# Reading a minibinder interface, one variant at a time

The target is a dinitrogenase iron-molybdenum cofactor protein, or possibly one domain of it: MRIAIPSKTAEGLFAEVEEHFGKARYFTFVDVNDVGELVAIDVEEVDFEGHAPGQIPSWIKSKGADVVLTGGMGHRAIDFFNSLGIKVITGVSGVIKDVVKNFVEGRLKEQAEPCKESKSHAHP

The starting design is a 68-residue minibinder: QSREELIAEIKRLFRKLAKLVGRAPSRFRLDDINEENLREMIEQMEASLRRLERKRRRKKKKKKKKKQ

Modelled complex:
């Protein structure tokens, strides 16, 4: 399985998740086996001069990603990833090694929006 | 163990793992990663390598038993 994570730095597992998906300078791709053990890491710098913002999901698909873990993403972008067969998990932050571990252990859930849990007083 | 030796070991492990799973070797820079984190990476990759090698050995033994 290949996991794509927008990253603040090129430090791989030790980088922090970039909370703004569309502003990431790096993407970290982590390959894990059936029990979540590290197989490979690729870090790629995003070249904004060479890509329009709408091309990023297609680029991630071309890298073979199965899932994206990010802090936040708009509904249209999530729908586009899903149409490419890529799962999106939002509301993640912190160090990539911890995020990947939580994902593999089933602690992260595919979500549409992080705000929905506080709807008891307000409408999203 | 020097920093250069840790980096060389990680690169060797990436090549071994890539060969076993049939992909290109990992591509990421190790220049900014501290030695403690480099050692942690080596431990994780060694565990993954041991699991893959046990899986291949088990497959070979199953094939030999079937022939016997």
């Amino acid at each position: 399985m290949r996991i794509a994570i927008p990253s603040k730095t090129a430090e791989g597992l030790f980088a922090e998740v970039e909370e703004h998906f569309g502003k990431a300078r790096y993407f970290t791709f982590v390959d894990v086996n059936d029990v979540g053990e590290l197989v490979a890491i690729d870090v790629e710098e995003v070249d904004f001069e060479g890509h329009a913002p709408g091309q990023i999901p297609s680029w991630i698909k071309s890298k073979g990603a199965d899932v994206v873990l990010t802090g936040g993403m708009g509904h249209r972008a999530i729908d586009f990833f899903n149409s490419l067969g890529i799962k999106v998990i939002t509301g993640v932050s912190g160090v990539i090694k911890d995020v990947v571990k939580n994902f593999v252990e089933g602690r992260l859930k595919e979500q549409a929006e992080p705000c929905k849990e506080s709807k008891s007083h307000a409408h999203p | 163990q020097s920093r250069e030796e840790l980096i060389a070991e990680i690169k060797r492990l990436f090549r071994k793992l890539a060969k076993l799973v049939g992909r290109a070797p990992s591509r990421f820079r190790l220049d900014d990663i501290n030695e403690e984190n480099l050692r942690e990476m080596i431990e994780q990759m060694e565990a993954s390598l041991r699991r893959l090698e046990r899986k291949r050995r088990r497959k070979k033994k199953k094939k030999k038993k079937k022939k016997q």

The site centers on a strand of the target running from V39 to E44. Around it lie the target's loop from A10 to F14, a second loop carrying E37 and L38, and K97 on a helix. The binder has two helices joined by a long loop. That loop hydrogen-bonds to the strand through its backbone, while the helices offer side chains to the surrounding surface.

All structures here are computed, and whether a change strengthens, weakens or maintains binding is likewise calculated, not measured. Each variant is made from, and compared with, the best design so far, called the parent sequence.

## The helices and the connecting loop

The first variant combines L17I in helix 1 with M41Q in helix 2, and it is predicted to bind much more weakly. In the parent, binder L17 rests against target V39 and binder M41 against target F14. Isoleucine branches closer to the backbone than leucine, and glutamine puts a polar amide beside an aromatic ring. Either could disturb the fit, but the variant has no reliable modelled pose, and the two effects cannot be separated here.

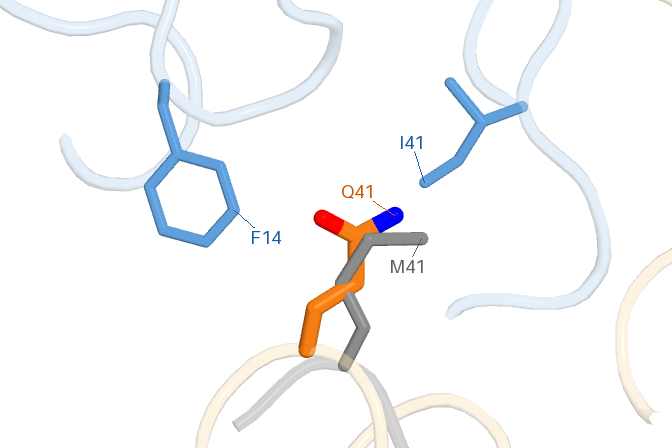
M41Q near target F14 and I41, with the old side chain in gray, the new one in orange and the target's residues in blue. Dashes in these pictures mark polar contacts in a single prediction; only those that persist from model to model count as bonds in the text.

Next come A24P in the loop and S48V in helix 2, a pair predicted to be neutral. Binder position 24 makes no lasting contact as either residue. Binder S48 gives up a hydrogen bond to the backbone of target L38, and the valine lies against target E37 instead. The binder's loop gains a backbone hydrogen bond to target A10 but loses polar contacts with D42, so the trades may roughly cancel. The parent sequence stays.

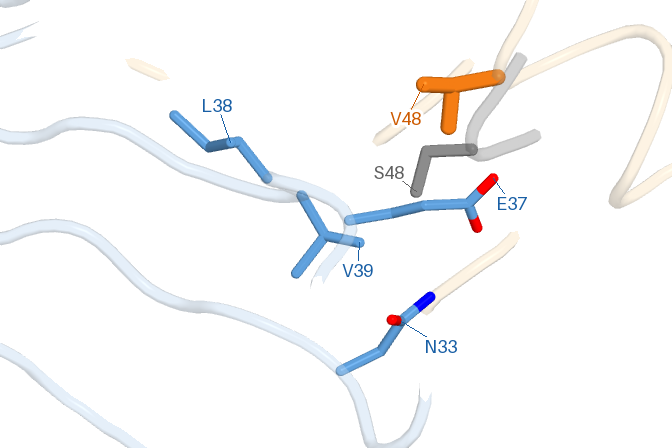
S48V beside target E37, L38 and V39.

With R23M and R29E, both in the loop, the modelled interface deteriorates sharply. Binder R23 normally forms salt bridges with target D31 and D42 and covers A40, although it also sits near the positive R2. Methionine cannot make those bridges. Binder R29 only grazes target A10, but a glutamate there adds negative charge near an acidic surface. No dependable pose emerges, and either change could be responsible.

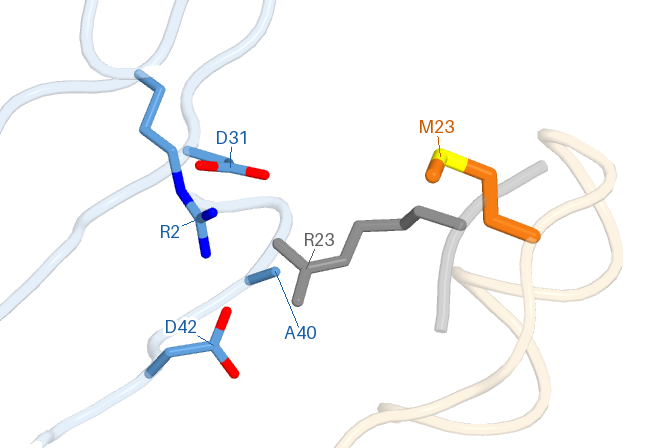
R23M near target R2, D31, A40 and D42, with the variant laid onto the parent's pose.

## Around the two F14 residues

Made alone, M41Q is predicted to be strongly deleterious. The methionine lies against target F14 in the parent, and with glutamine the complex can no longer be modelled with confidence. The side chains are similar in length, which points to polarity: an amide is costly to bury without hydrogen-bond partners. This change would be enough to account for the first variant's result, leaving the effect of L17I unknown.

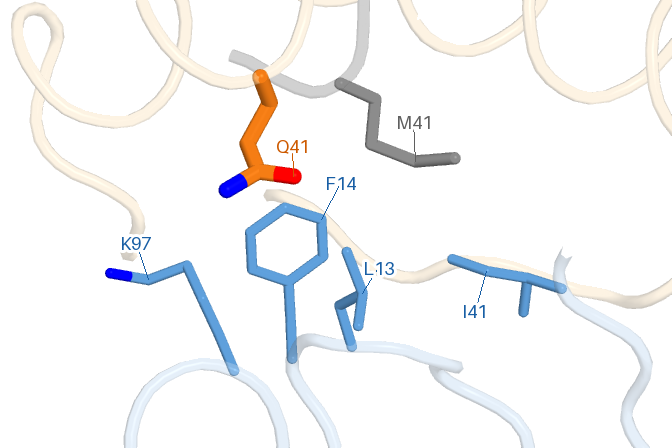
M41Q among target L13, F14, I41 and K97.

The binder has its own F14, in helix 1, and changing it with F14L is expected to hurt. The phenylalanine only brushes target A40 and I41, so its contacts do little to explain the decline or the variant's uncertain pose. The large ring may help support the binder's own fold.

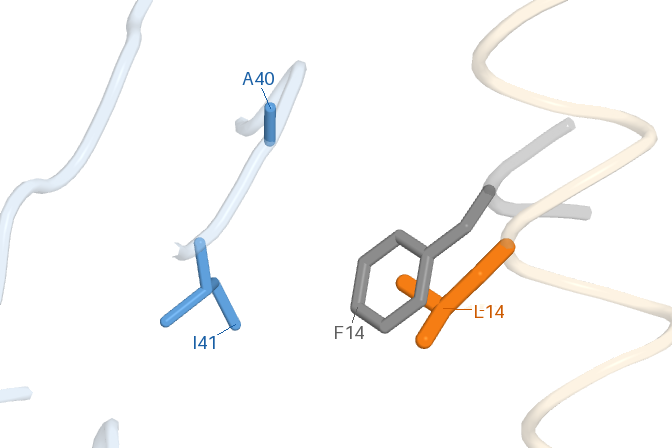
Binder F14L near target A40 and I41.

The helix 2 pair N37F and R51T is predicted to bind far more weakly. In the parent, binder N37 sits against target F14, while binder R51 lies along target V35 and E37 and forms a salt bridge with the latter. Phenylalanine may be too bulky for the first spot, and threonine lacks the reach and charge for the second. With no trustworthy pose, both explanations remain open.

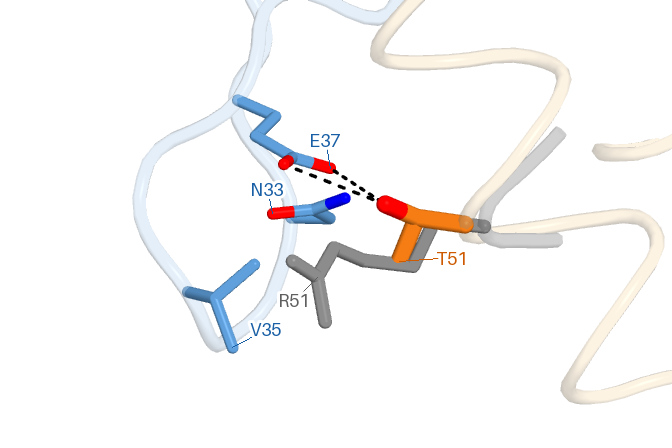
R51T near target N33, V35 and E37.

## Along the target strand

Replacing two loop arginines, through R23W and R27L, is expected to hurt a great deal. Tryptophan cannot reproduce the salt bridges from binder R23 to target D31 and D42. Binder R27 uses its backbone to bond with target I41, D42 and V43, which leucine could in principle also do, but the variant finds no convincing pose. Losing positive charge beside an acidic strand is a plausible cause.

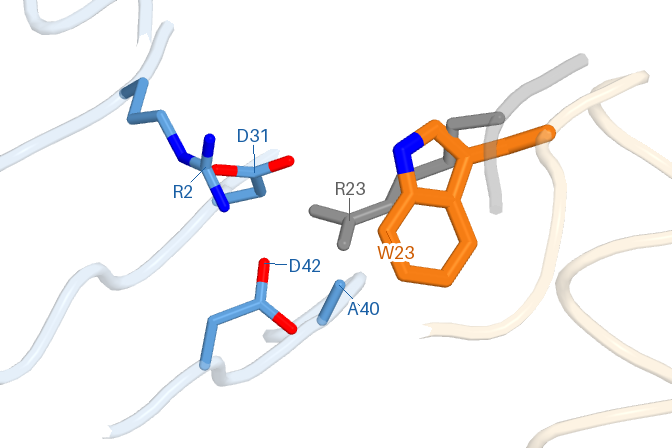
R23W near target R2, D31, A40 and D42, with the variant overlaid on the parent's pose.

A variant carrying F28M in the loop and K65L near the end of helix 2 is predicted to bind more tightly. Binder F28 touches target E11, G12, I41 and V43, whereas methionine keeps only the nonpolar I41 and V43. A flexible side chain may settle against the strand without crowding the neighboring loop. Binder position 65 stays clear of the target, though an indirect effect is possible. Both changes enter the parent sequence.

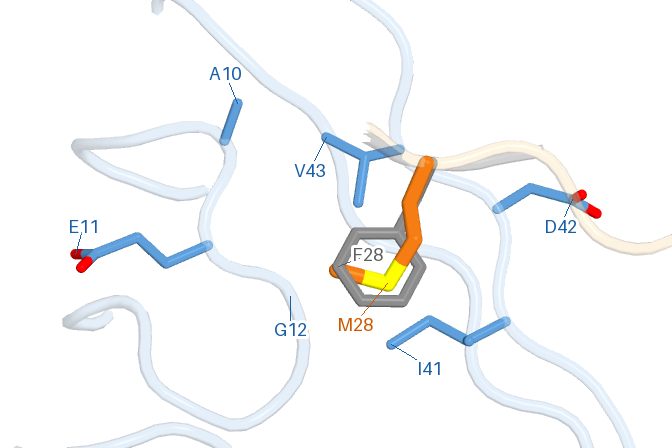
F28M between target E11 and G12 on one side and I41 and V43 on the other.

When L17F in helix 1 is paired with A47P in helix 2, the modelled interface deteriorates badly. The new phenylalanine extends the binder's contact from target V39 to D31 and A40. However, binder V21 leaves V39, and binder R23 loses its hold on A40 and its salt bridge to D42, as though displaced by the ring. Proline, which gives up alanine's slight touch on target E37, also tends to break helices.

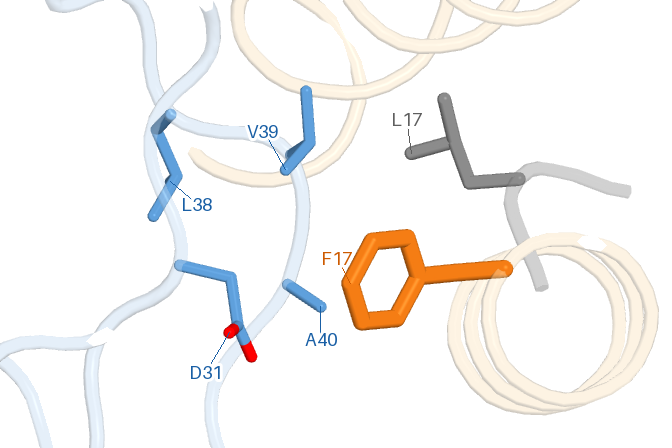
L17F beside target D31, V39 and A40.

S26I in the loop and R51K in helix 2 are together predicted to be highly deleterious. Binder S26 nestles against target I41 and hydrogen-bonds to its backbone, a job that the larger, nonpolar isoleucine side chain cannot do. Lysine keeps the charge of binder R51 but may meet target E37 less well. The pose is too uncertain to tell which matters more.

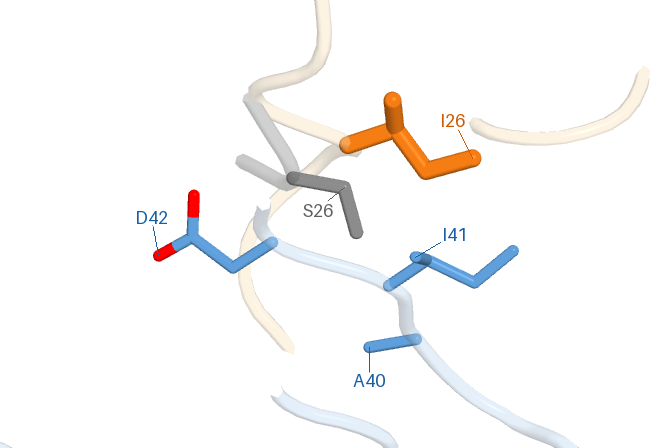
S26I next to target A40, I41 and D42.

The combination of R23A and S48V is predicted to bind much more weakly. Alanine cannot reach target D31 or D42, valine removes the hydrogen bond to target L38, and no reliable pose remains. Because S48V was tolerated in an earlier pair, suspicion falls on the loss of binder R23, although that change is not tested alone.

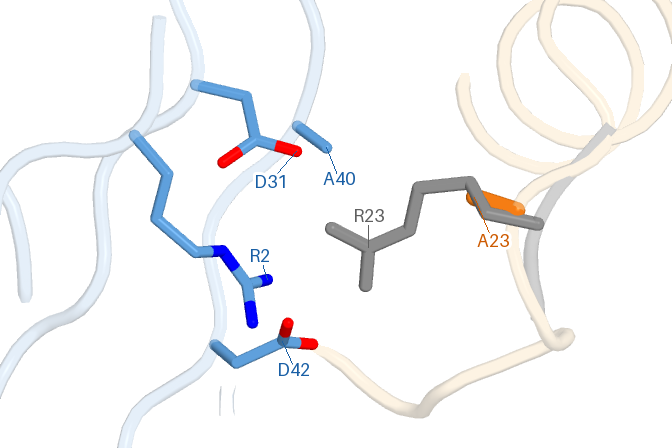
R23A near target D31, A40 and D42, with the variant placed on the parent's pose.

The neighboring loop changes P25L and S26N are expected to hurt severely. Binder P25 hardly touches target D42, but its rigid ring may help shape the loop. Asparagine can form hydrogen bonds, yet it may be too long to take serine's place against the backbone of target I41. These are inferences from the parent, since the variant's placement is unresolved.

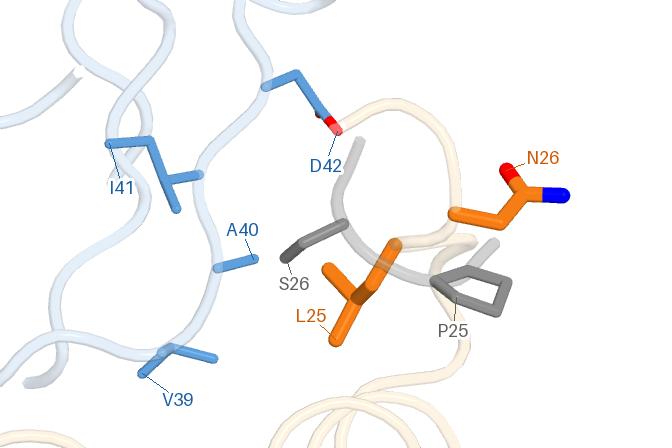
P25L and S26N along target V39 to D42, with the variant superimposed on the parent's pose.

## The target loops on either side

In helix 2, M45I with S48Y is predicted to be very deleterious. Binder M45 leans on target L38, and isoleucine loses that contact. Tyrosine now lies against L38, replacing serine's hydrogen bond to its backbone. Binder F14, Q44 and R51 also lose contacts with target I41, L38 and V35, respectively, suggesting that the new shapes push the helix out of place.

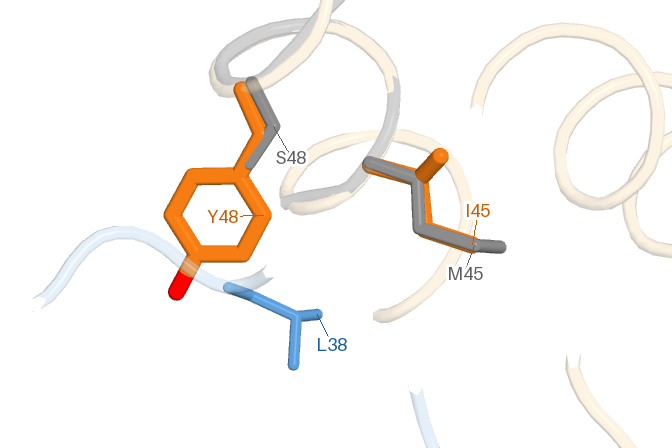
M45I and S48Y around target L38, with the parent binder laid onto the new pose.

The loop change D32N is predicted to bind far more weakly. Locally it looks attractive: binder D32 barely reaches target E11, while the uncharged asparagine sits against it and forms a hydrogen bond. Binder R29 also gains a backbone bond to target A10. Elsewhere, though, binder F14 and L17 lose target I41 and V39, and the salt bridge from binder R23 to target D42 breaks. Drawing closer to this target loop may come at the strand's expense.

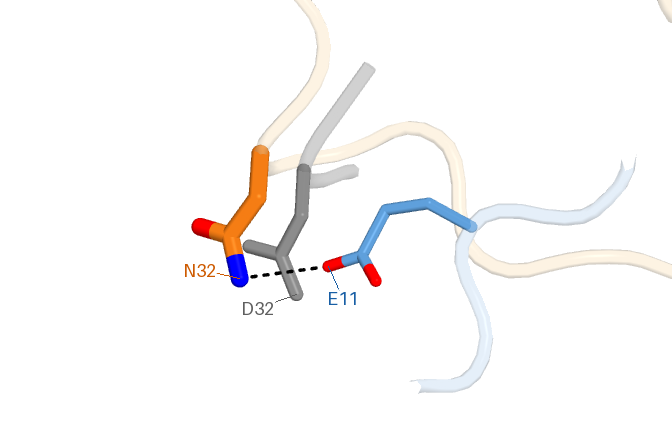
D32N beside target E11.

With Q44I in helix 2, the modelled interface improves. Binder Q44 lies against target L38, whereas isoleucine turns to target L13, and binder E40 gains contact with target F14. A nonpolar side chain plausibly suits this leucine-rich surface better than an amide. Binder F14, L17 and M45 lose some packing, so the contacts explain the gain only in part. Q44I joins the parent sequence.

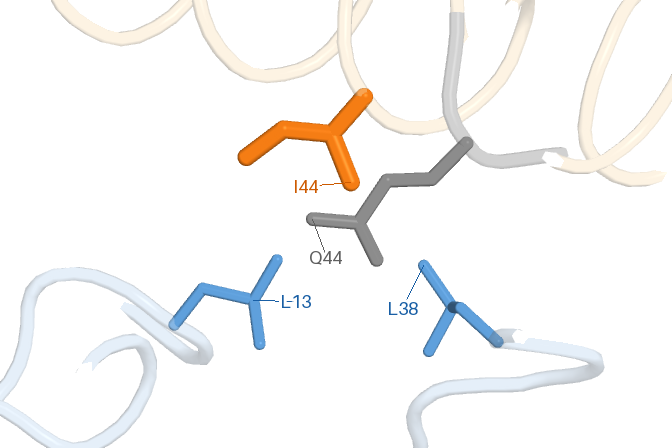
Q44I with target L13 and L38.

Farther along helix 2, L52V is predicted to be neutral. Leucine only skims target N33, E37 and L38, and valine just as lightly skims N33, E37 and V39. Binder K55 picks up a salt bridge to target D34 with no evident net benefit. The position seems peripheral, and the parent keeps its leucine.

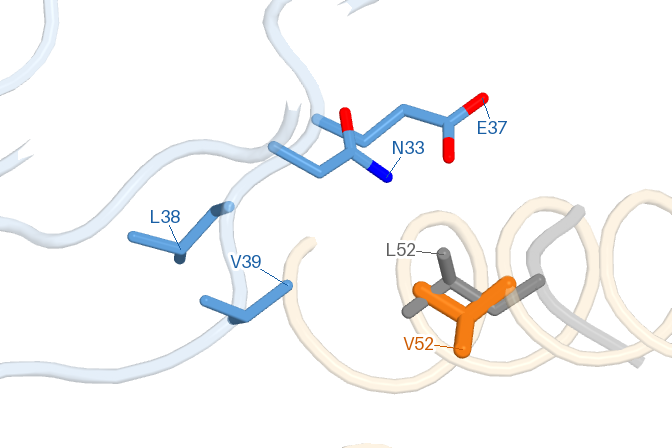
L52V near target N33, E37, L38 and V39.

## Helix 2 and the nonpolar patch

Pairing I33Y in the loop with M41Q in helix 2 is expected to hurt greatly. Tyrosine keeps the contacts of binder I33 with target E11 and F14 and adds a hydrogen bond to the E11 backbone. Glutamine still touches target F14, while binder M28 loses target V43. Given its earlier result, M41Q is the likelier cause, and the new hydrogen bond evidently does not compensate.

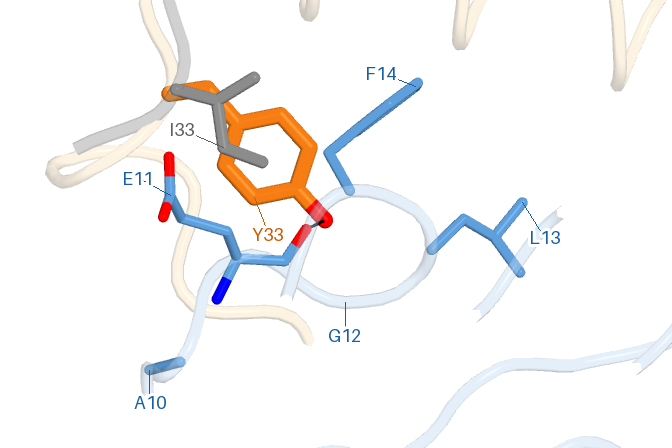
I33Y against the target loop from A10 to F14.

At the same helix position, M41L is predicted to leave binding about the same. Leucine meets target F14 just as methionine does. Set beside the glutamine variants, this suggests that nonpolar character matters more here than exact shape. The parent sequence retains M41.

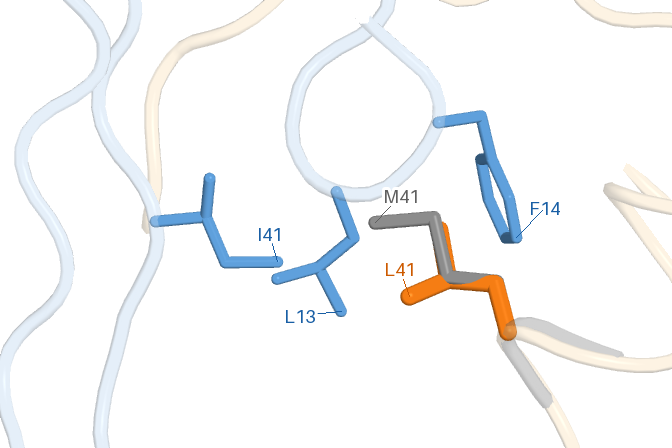
M41L near target L13, F14 and I41.

The helix 2 changes M45F and S48V are together predicted to be beneficial. Binder M45 now only grazes target L38, whereas phenylalanine rests against both L38 and I41, and binder F14 regains its contact with I41. Valine gives up serine's hydrogen bond and makes only light contact with target E37, L38 and V39. Better filling of the nonpolar patch is a reasonable explanation, though neither change is tested alone. Both are kept.

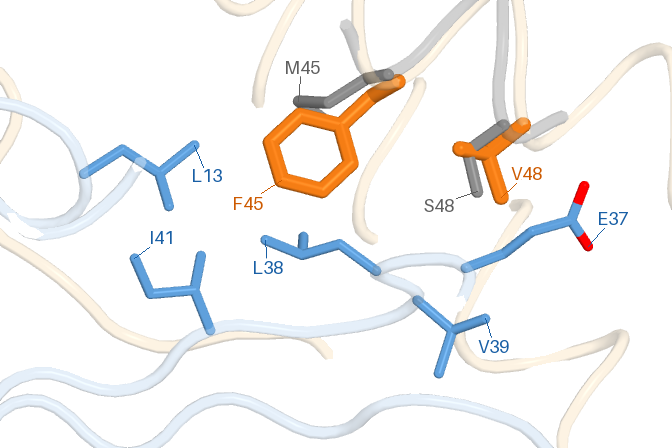
M45F and S48V near target L13, E37, L38, V39 and I41.

## What the target wants

The best design overall carries F28M, Q44I, M45F, S48V and K65L. It has a confident modelled interface and is predicted to bind much more tightly than the starting design: QSREELIAEIKRLFRKLAKLVGRAPSRMRLDDINEENLREMIEIFEAVLRRLERKRRRKKKKKKLKKQ

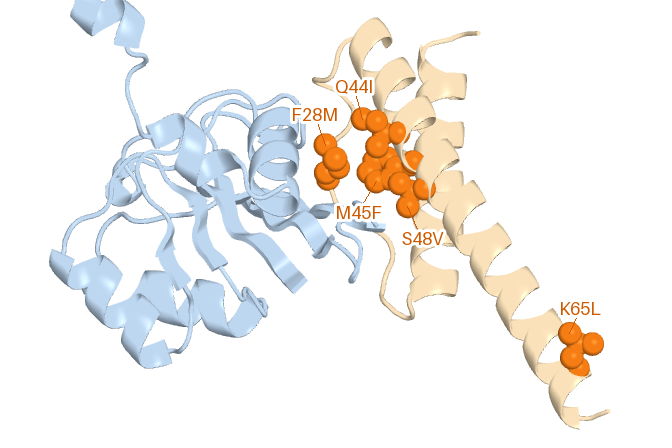
The final complex, with the target in pale blue, the binder in pale orange and the side chains that differ from the start as orange spheres.

The predictions favor a binder loop that lies along the target strand, with the backbone of R27 bonding to target I41, D42 and V43 and a small serine at 26 reaching the I41 backbone. They also favor keeping complementary charges: binder R23 with target D31 and D42, R27 with E44, R51 and K55 with E37, and E40 with K97. Much of the support for these residues comes from paired changes or modelled contacts alone.

Nonpolar side chains supply the rest. The favored binder has methionine at 28 against target I41 and V43, valine at 21 against V39, phenylalanines at 14 and 45 around I41 and L38, and isoleucine at 44. Target F14, flanked by binder I33 and N37, is best served by methionine or leucine at 41. Binder position 52 tolerates a smaller residue, and 48 can do without its hydrogen bond.

The predictions argue against glutamine at binder position 41, leucine at 14 and asparagine at 32. Less directly, they discourage removing R23, enlarging S26, placing aromatic rings at 17 or 48, and putting proline inside helix 2. An added hydrogen bond to target E11 is not expected to pay off if contacts along the strand are lost with it.